# Shaping a minibinder against a Vibrio leucine-rich repeat protein

The target is a BspA family leucine-rich repeat surface protein from Vibrio, possibly a single domain of it.

Target sequence: ISAWNMSNAQTVMNMFAGARKFNQNISAWNMSNVNHFGNMFQETLAFNQDISGWDMSSGQNFSGMFQNAYAFNQDISAWNVSSGIYFNNMFKAANAFNQDISSWDVAAAASWYDFNFASSLASENIPAKFR

Starting minibinder: EIKVKEYKDKDKNGKERVVIIINFGSPDVTLTIYTEDGKLVIEYRDGDDVTTTTIELIKDPDKDEYLVIIDINGRITEERLPTDYIKGLLDFIN

In silico complex, binder last:
Amino acid sequence: ISAWNMSNAQTVMNMFAGARKFNQNISAWNMSNVNHFGNMFQETLAFNQDISGWDMSSGQNFSGMFQNAYAFNQDISAWNVSSGIYFNNMFKAANAFNQDISSWDVAAAASWYDFNFASSLASENIPAKFR
Amino acid sequence: EIKVKEYKDKDKNGKERVVIIINFGSPDVTLTIYTEDGKLVIEYRDGDDVTTTTIELIKDPDKDEYLVIIDINGRITEERLPTDYIKGLLDFIN
Repeated sequence: ISAWNMSNAQTVMNMFAGARKFNQNISAWNMSNVNHFGNMFQETLAFNQDISGWDMSSGQNFSGMFQNAYAFNQDISAWNVSSGIYFNNMFKAANAFNQDISSWDVAAAASWYDFNFASSLASENIPAKFR
Repeated sequence: EIKVKEYKDKDKNGKERVVIIINFGSPDVTLTIYTEDGKLVIEYRDGDDVTTTTIELIKDPDKDEYLVIIDINGRITEERLPTDYIKGLLDFIN
């Protein structure tokens, strides 16, 4: 099948963390039931596949998802992150990422420390709550 | 073409576990997910280049939190996280 079957998986925490060469096309993966994305692409130095089409609406934990992800810069502004509770370090040291995600609905967020610390993500491009 | 295989076997102590193998269109580019010694193991292989991550969760006896020990190719990090932060990971392991 063209899509990874994630129907029974609710977490992808650390799935590719530290996989420096990882850059496989996972755009067709069905993420609609995943609630925990923490560190999924942490320290992935080459990853920059277009995952803008992922259904993120069940996501609750985004902590560190792109921390030290040095190549990632895809336009994910259309992601529905309205269920998100934990955003800590999500783009910390993300040295290529600078897409305008200021429109993200983050009303449910409980923590976001270091959200874009030491990154290329400009303050005007993050949700106002996190500034 | 991405292919996924899932099966059950026994770890080195004879405990039943689920093994997930994701193949990314070449026999030497894979992601393998399983449990061993009570830890989650995630192995990404691209030819001879292998990243092995283990995640150990140790419940605090007095607080509703876990000590999370993450080992990526021998580089160890630790943090303490409330149970709610790692509930999805606990569900995946169990």

All structures here are predicted, and every change in binding is a computational model's estimate rather than a measurement.

## The surface around target F16 and F22

The first variant combines F24I, L31D and Y44K. In the starting binder, loop residue F24 rests against target F16, F22, Q24 and W29. L31, on strand 3, touches target M15 and F16, and Y44, on strand 4, meets target F16, A19 and F22. Predicted affinity falls sharply, and the starting design remains the current lead. No reliable bound arrangement emerges. Removing aromatic rings while placing charges against a largely nonpolar surface is probably costly, although the mutations cannot be judged separately.

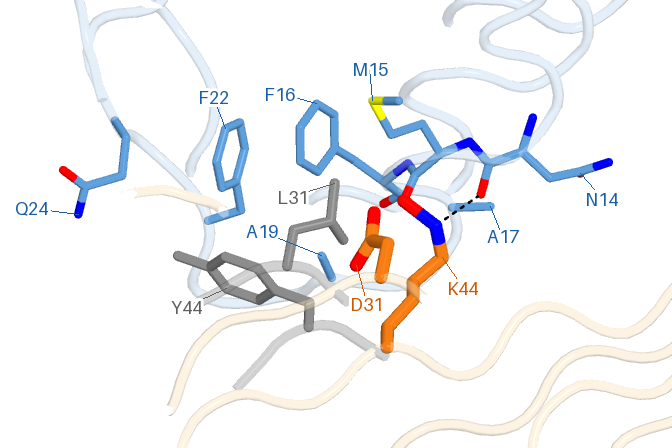
Y44K and L31D near target M15, F16, A19 and F22, with old side chains in gray, new ones in orange and target residues in blue. Only one of the repeated predictions is pictured each time, with dashes for its possible hydrogen bonds; the description keeps to bonds found in a majority of the models.

The next variant carries E1M, F24M and F92Y. Binder E1 only grazes target I1, F24 sits in its aromatic cluster, and F92, on the helix, has no lasting contact. The modelled interaction gets much weaker. The binder shifts on the target: M24 keeps target F16, F22 and Q24 but loses W29, Y92 reaches target W4, and M1 makes no stable contact. Binder V4, I22 and I42 also lose packing, while new contacts form elsewhere. A flexible methionine may be a poor substitute for the flat ring at position 24.

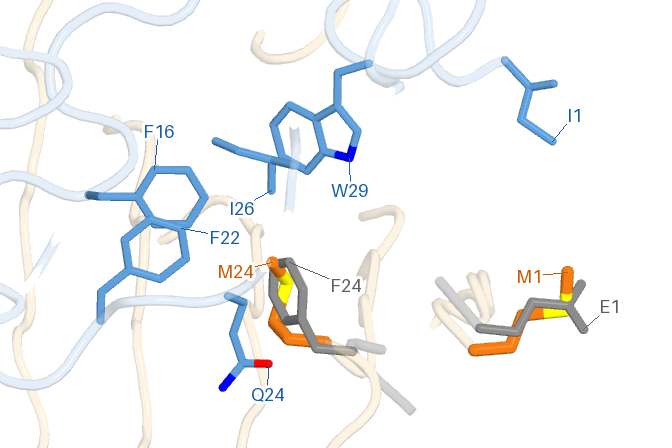
F24M and E1M, shown with target I1, F16, F22, Q24 and W29.

F24H alone changes the ring that lies against target F16, F22, Q24 and W29. This variant is predicted to bind far worse, and the model cannot place it with confidence. Histidine is aromatic but smaller and more polar than phenylalanine, which suggests that this site needs a large nonpolar face as well as a ring.

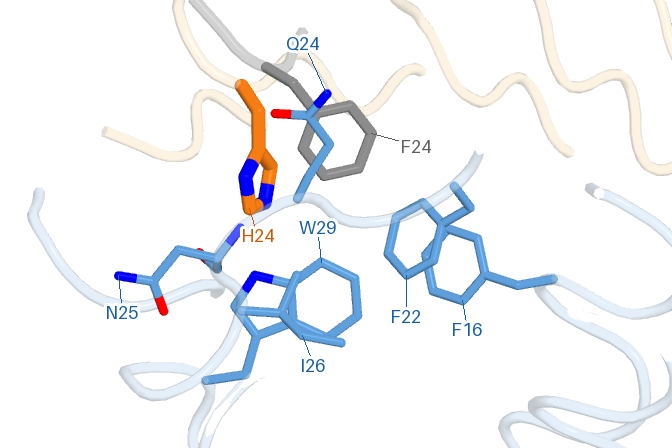
F24H laid onto the earlier design's pose, beside target F16, F22, Q24 and W29.

## The binder's central strands

I22M, I42G and D46E come together. On strand 2, binder I22 contacts target W4 and W29; on strand 4, I42 contacts target M15 and D46 lies against target K21. The result is a predicted loss. M22 keeps only W29, G42 leaves M15 behind, and E46 stays beside K21. Binder I2, I33 and L81 pick up contacts. Glycine is a plausible culprit, since it removes a packing side chain and tends to destabilize strands, but its effect is not isolated.

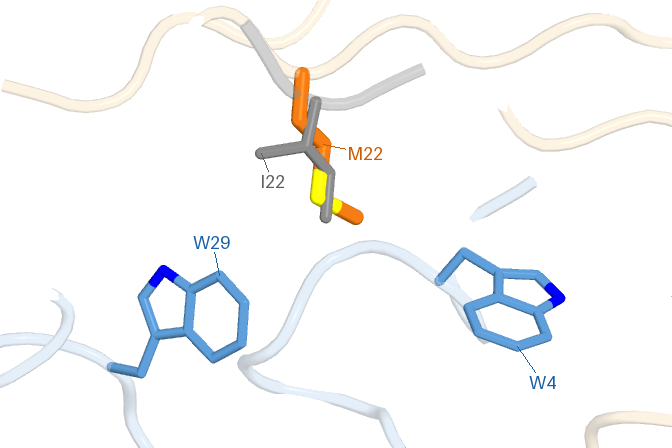
I22M next to target W4 and W29.

L31I rearranges the binder side chain that touches target M15 and F16, without changing its size. Predicted affinity drops steeply. I31 retains F16 but loses M15, and its neighbors are affected too: I22 parts from target W29, I42 from M15 and Y44 from F16. New contacts with target M13 and H36 do not compensate. Isoleucine branches closer to the backbone than leucine, and that shape probably fits this closely packed spot poorly.

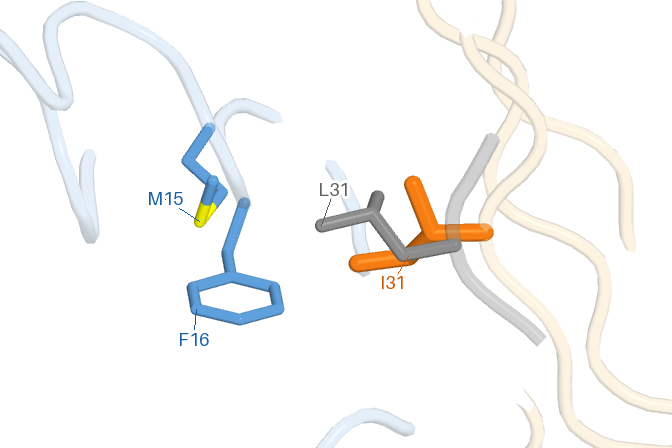
L31I with target M15 and F16.

D46N replaces the binder's acid beside target K21 with a neutral amide. The modelled interaction gets weaker. N46 still lies against K21, so the contacts alone show no cause. Lost attraction to the positively charged lysine is a reasonable inference.

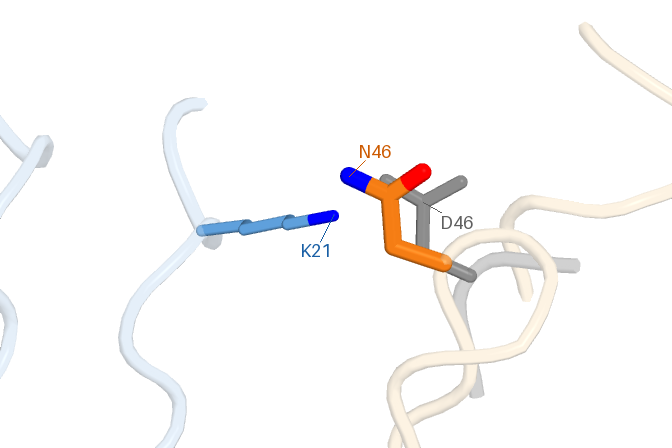
D46N beside target K21.

L31V shortens the binder residue that spans target M15 and F16. The predicted loss is large. Like isoleucine, valine keeps F16 and gives up M15, and binder Y44 again loses F16. Binder I33 and F92 now touch target W4, while V4 leaves it. Both β-branched replacements disturb the same contacts, suggesting that leucine's reach and shape matter beyond its hydrophobicity.

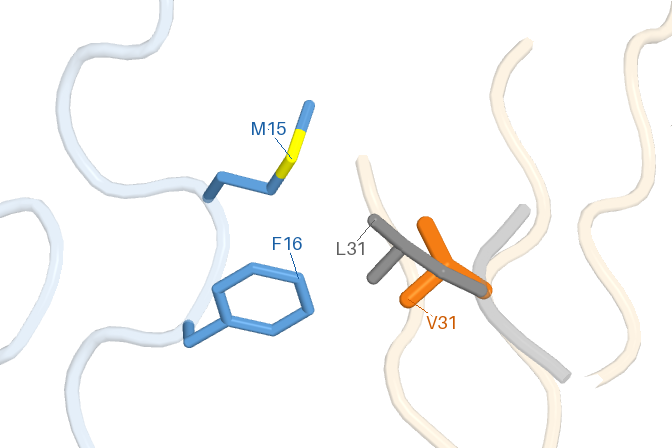
L31V with target M15 and F16.

## The binder's N terminus and the loop at position 24

Another variant joins E1N, F24M and F92M. In the current lead, still the starting design, E1 brushes target I1, F24 meets target F16, F22, Q24 and W29, and F92 has no settled partner. It is predicted to bind much worse. M24 now keeps W29 but misses F16, and neither N1 nor M92 holds a contact. Binder D49 gains a salt bridge to target K21. In both variants containing it, M24 covers only part of the phenylalanine's site, which makes it the likely cause, though it is never tested alone.

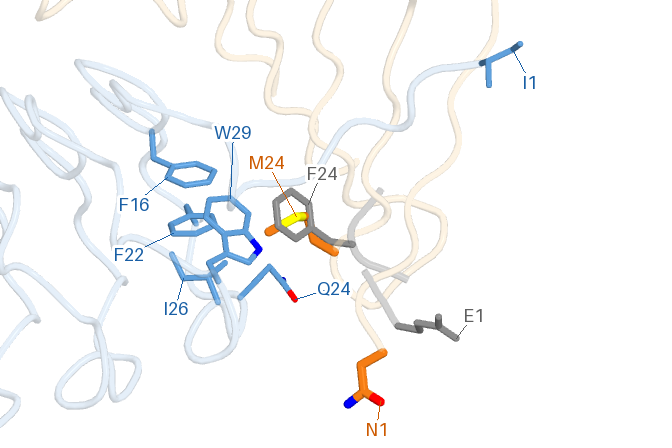
F24M and E1N, shown with target I1, F16, F22, Q24 and W29.

E1S changes only the binder's first residue, which has a glancing contact with target I1. Predicted affinity is essentially unchanged, and the mutation is not kept. S1 makes no lasting contact, while binder V68 and L81 touch target M13 and H36, respectively. The terminus appears to contribute little, consistent with position 24 driving the earlier losses.

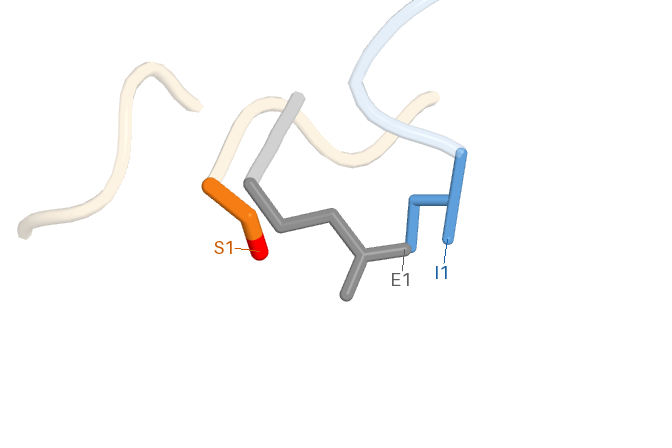
E1S near target I1.

## Strands 4 and 5, facing target N14 to F22

Y44F removes the hydroxyl from the binder ring that contacts target F16, A19 and F22. Predicted affinity falls. F44 keeps A19 and F22 but loses F16, and binder L81 gains target M13. The hydroxyl may extend the side chain's reach or help orient the ring; no hydrogen bond to the target is seen that would explain its value.

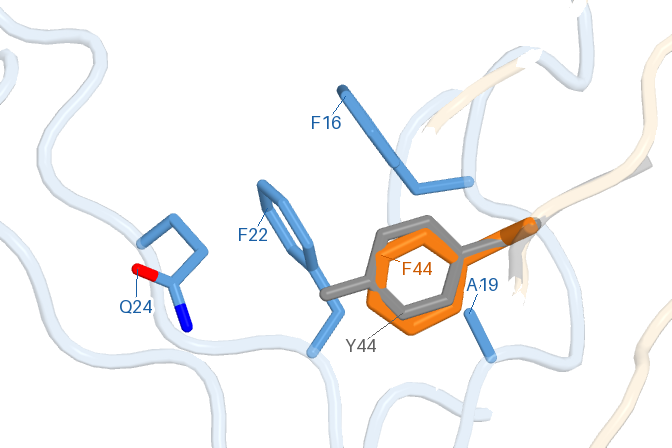
Y44F among target F16, A19, F22 and Q24.

T53V, on binder strand 5, exchanges a hydroxyl for a methyl group at a residue that just skims target A17. The modelled interaction gets stronger, and this variant becomes the current lead. V53 lightly touches target N14 and A17. Farther away, binder E6 forms hydrogen bonds with target S2, and V4 loses target W4. Such slight local contact does not readily explain the gain, though valine may suit the strand and be easier to bury than threonine.

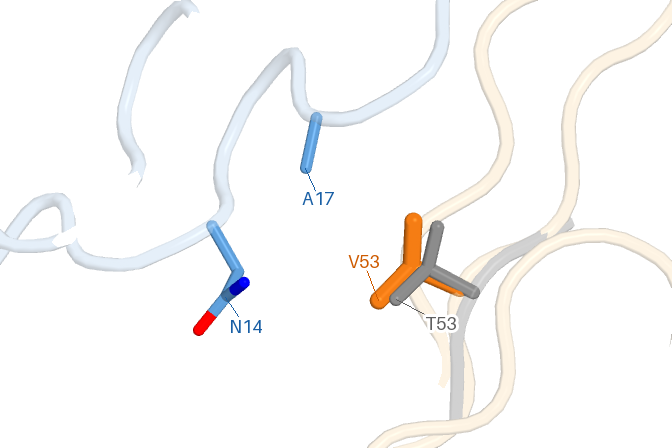
T53V beside target N14 and A17.

Y44D, made on the new lead, puts a short acid in place of the ring against target F16, A19 and F22. Predicted affinity plunges, and no dependable pose is found. Aspartate probably leaves a gap and brings charge into nonpolar surroundings. Together with the milder loss from phenylalanine, this suggests that the ring does much of the work and the hydroxyl adds to it.

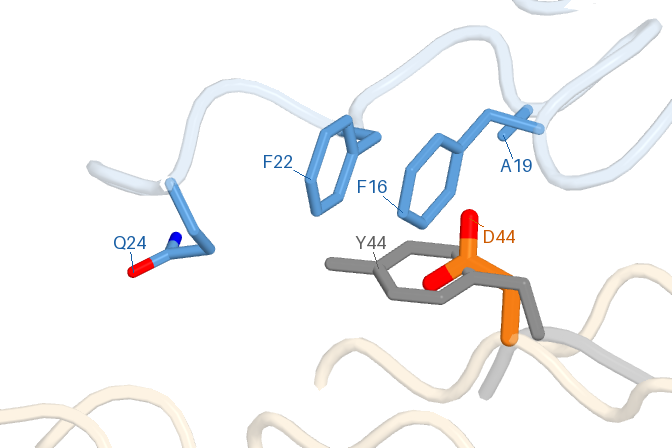
Y44D among target F16, A19, F22 and Q24.

## The binder's helix and the target's N terminus

Y85F removes a hydroxyl from a helix residue that contacts target H36 and Y86 in the current lead. The variant is predicted to bind better and takes over as the lead, with T53V retained. F85 keeps both partners and adds target Q60, while binder E6 loses its contacts with target S2. Without the hydroxyl, the ring may settle more closely against the target. The same substitution gives a predicted loss at position 44, so its effect depends on the surroundings.

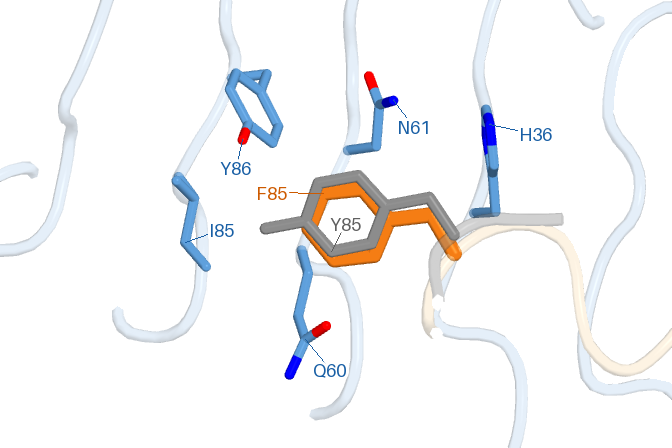
Y85F with target H36, Q60, N61 and Y86.

I42M, D84K and G88D are introduced together. Binder I42 now touches target W4 and M15; on the helix, D84 has no stable partner and G88 barely reaches target Q10. Predicted affinity rises, and all three mutations pass into the current lead. M42 keeps M15 but releases W4. K84 forms a hydrogen bond with target Q60, and D88 lies against target Q10 and T11, hydrogen bonding to their backbone. The new polar contacts may help, as may replacing a helix glycine, but no single mutation can be credited.

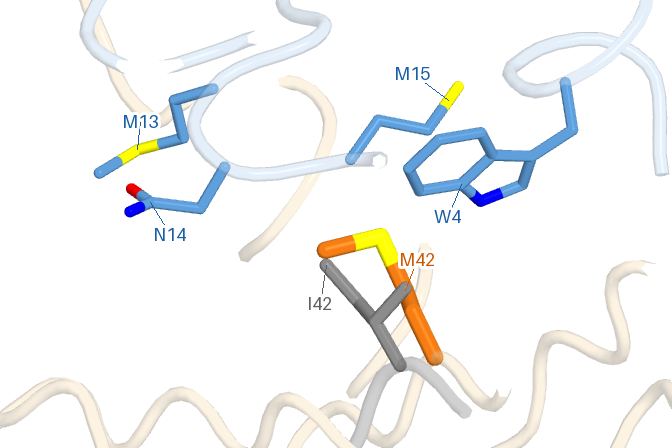
I42M near target W4, M13, N14 and M15.

F92Y adds a hydroxyl to a binder ring that has come to rest on target I1 and W4. The modelled interaction is about as strong as before, so F92 stays. Y92 keeps W4 and loses I1, while binder L81 gains target H36. Either ring seems adequate here, which further implicates F24M in the earlier variant that included F92Y.

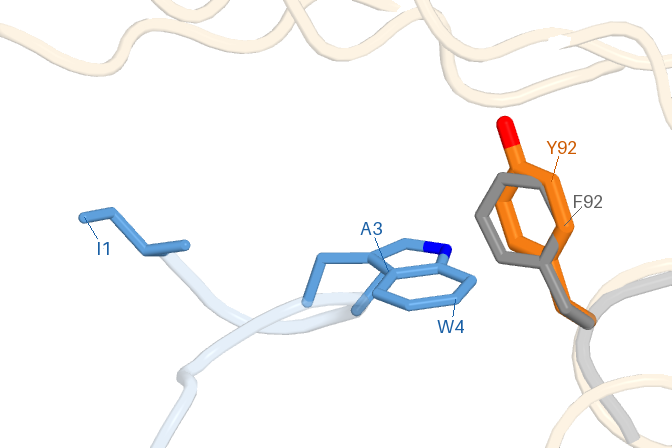
F92Y next to target I1, A3 and W4.

V18Q places a polar side chain on binder strand 2, where valine touches target I1. Predicted affinity holds steady, and the current lead is unchanged. Q18 has no persistent contact, and binder F85 picks up target N35. Packing against the target's first residue appears dispensable.

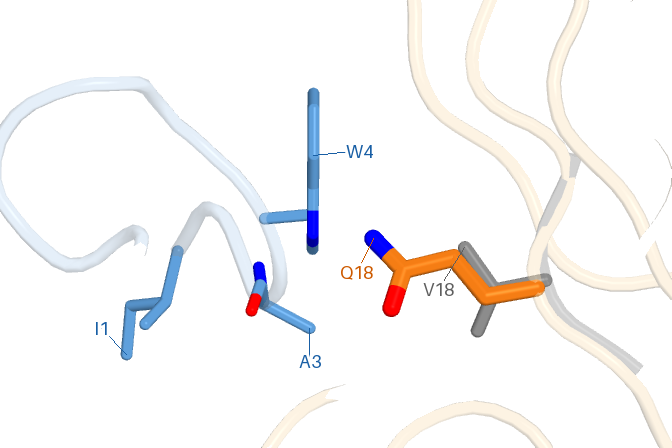
V18Q near target I1, A3 and W4.

D88S shortens and neutralizes the binder residue that hydrogen bonds to the backbone of target Q10 and T11. There is no clear predicted gain or loss, and D88 is retained. S88 touches only Q10, and the hydrogen bonds disappear. They therefore seem unnecessary for the earlier gain, perhaps because bonds to water can replace them.

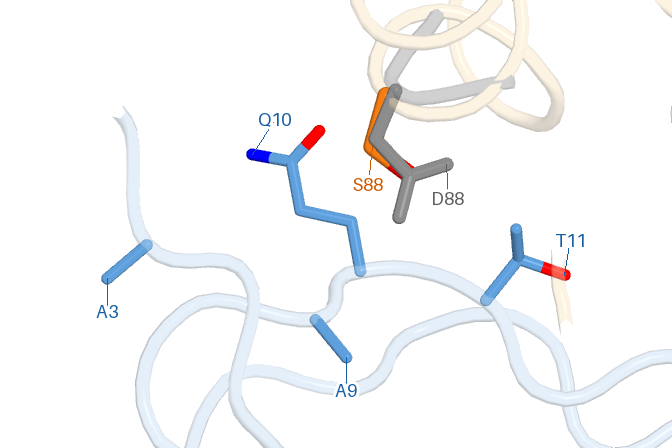
D88S beside target A9, Q10 and T11.

## The whole interface

The best design carries I42M, T53V, D84K, Y85F and G88D. It is predicted to bind far better than the starting design, with a confidently modelled interface.

Final minibinder: EIKVKEYKDKDKNGKERVVIIINFGSPDVTLTIYTEDGKLVMEYRDGDDVTTVTIELIKDPDKDEYLVIIDINGRITEERLPTKFIKDLLDFIN

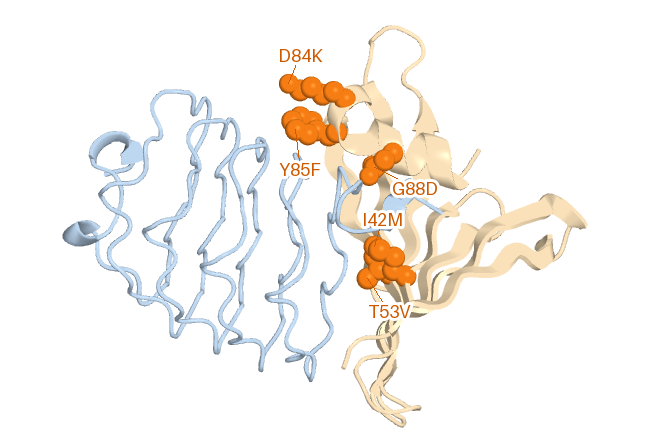
The final complex, with the target in pale blue, the binder in pale orange and side chains that differ from the start as orange spheres.

The predictions favor a binder that closely covers the nonpolar surface formed by target M15, F16, A19, F22 and W29. Binder positions 24, 31 and 44 carry this contact, and they prefer phenylalanine, leucine and tyrosine, respectively. An acid is favored at position 46, where aspartate forms a salt bridge with target K21 in the final model.

Around that core, the predictions prefer valine to threonine at binder position 53, and phenylalanine to tyrosine at position 85, facing target H36, Q60, N61 and Y86. M42, K84 and D88 are supported as a group, although serine serves about as well at 88. Binder positions 1, 18 and 92 tolerate the single mutations tried.

The changes to avoid, by these predictions, are a polar ring or probably a flexible chain at binder position 24, β-branching at 31, loss of the tyrosine's ring or hydroxyl at 44, and neutralizing the charge at 46.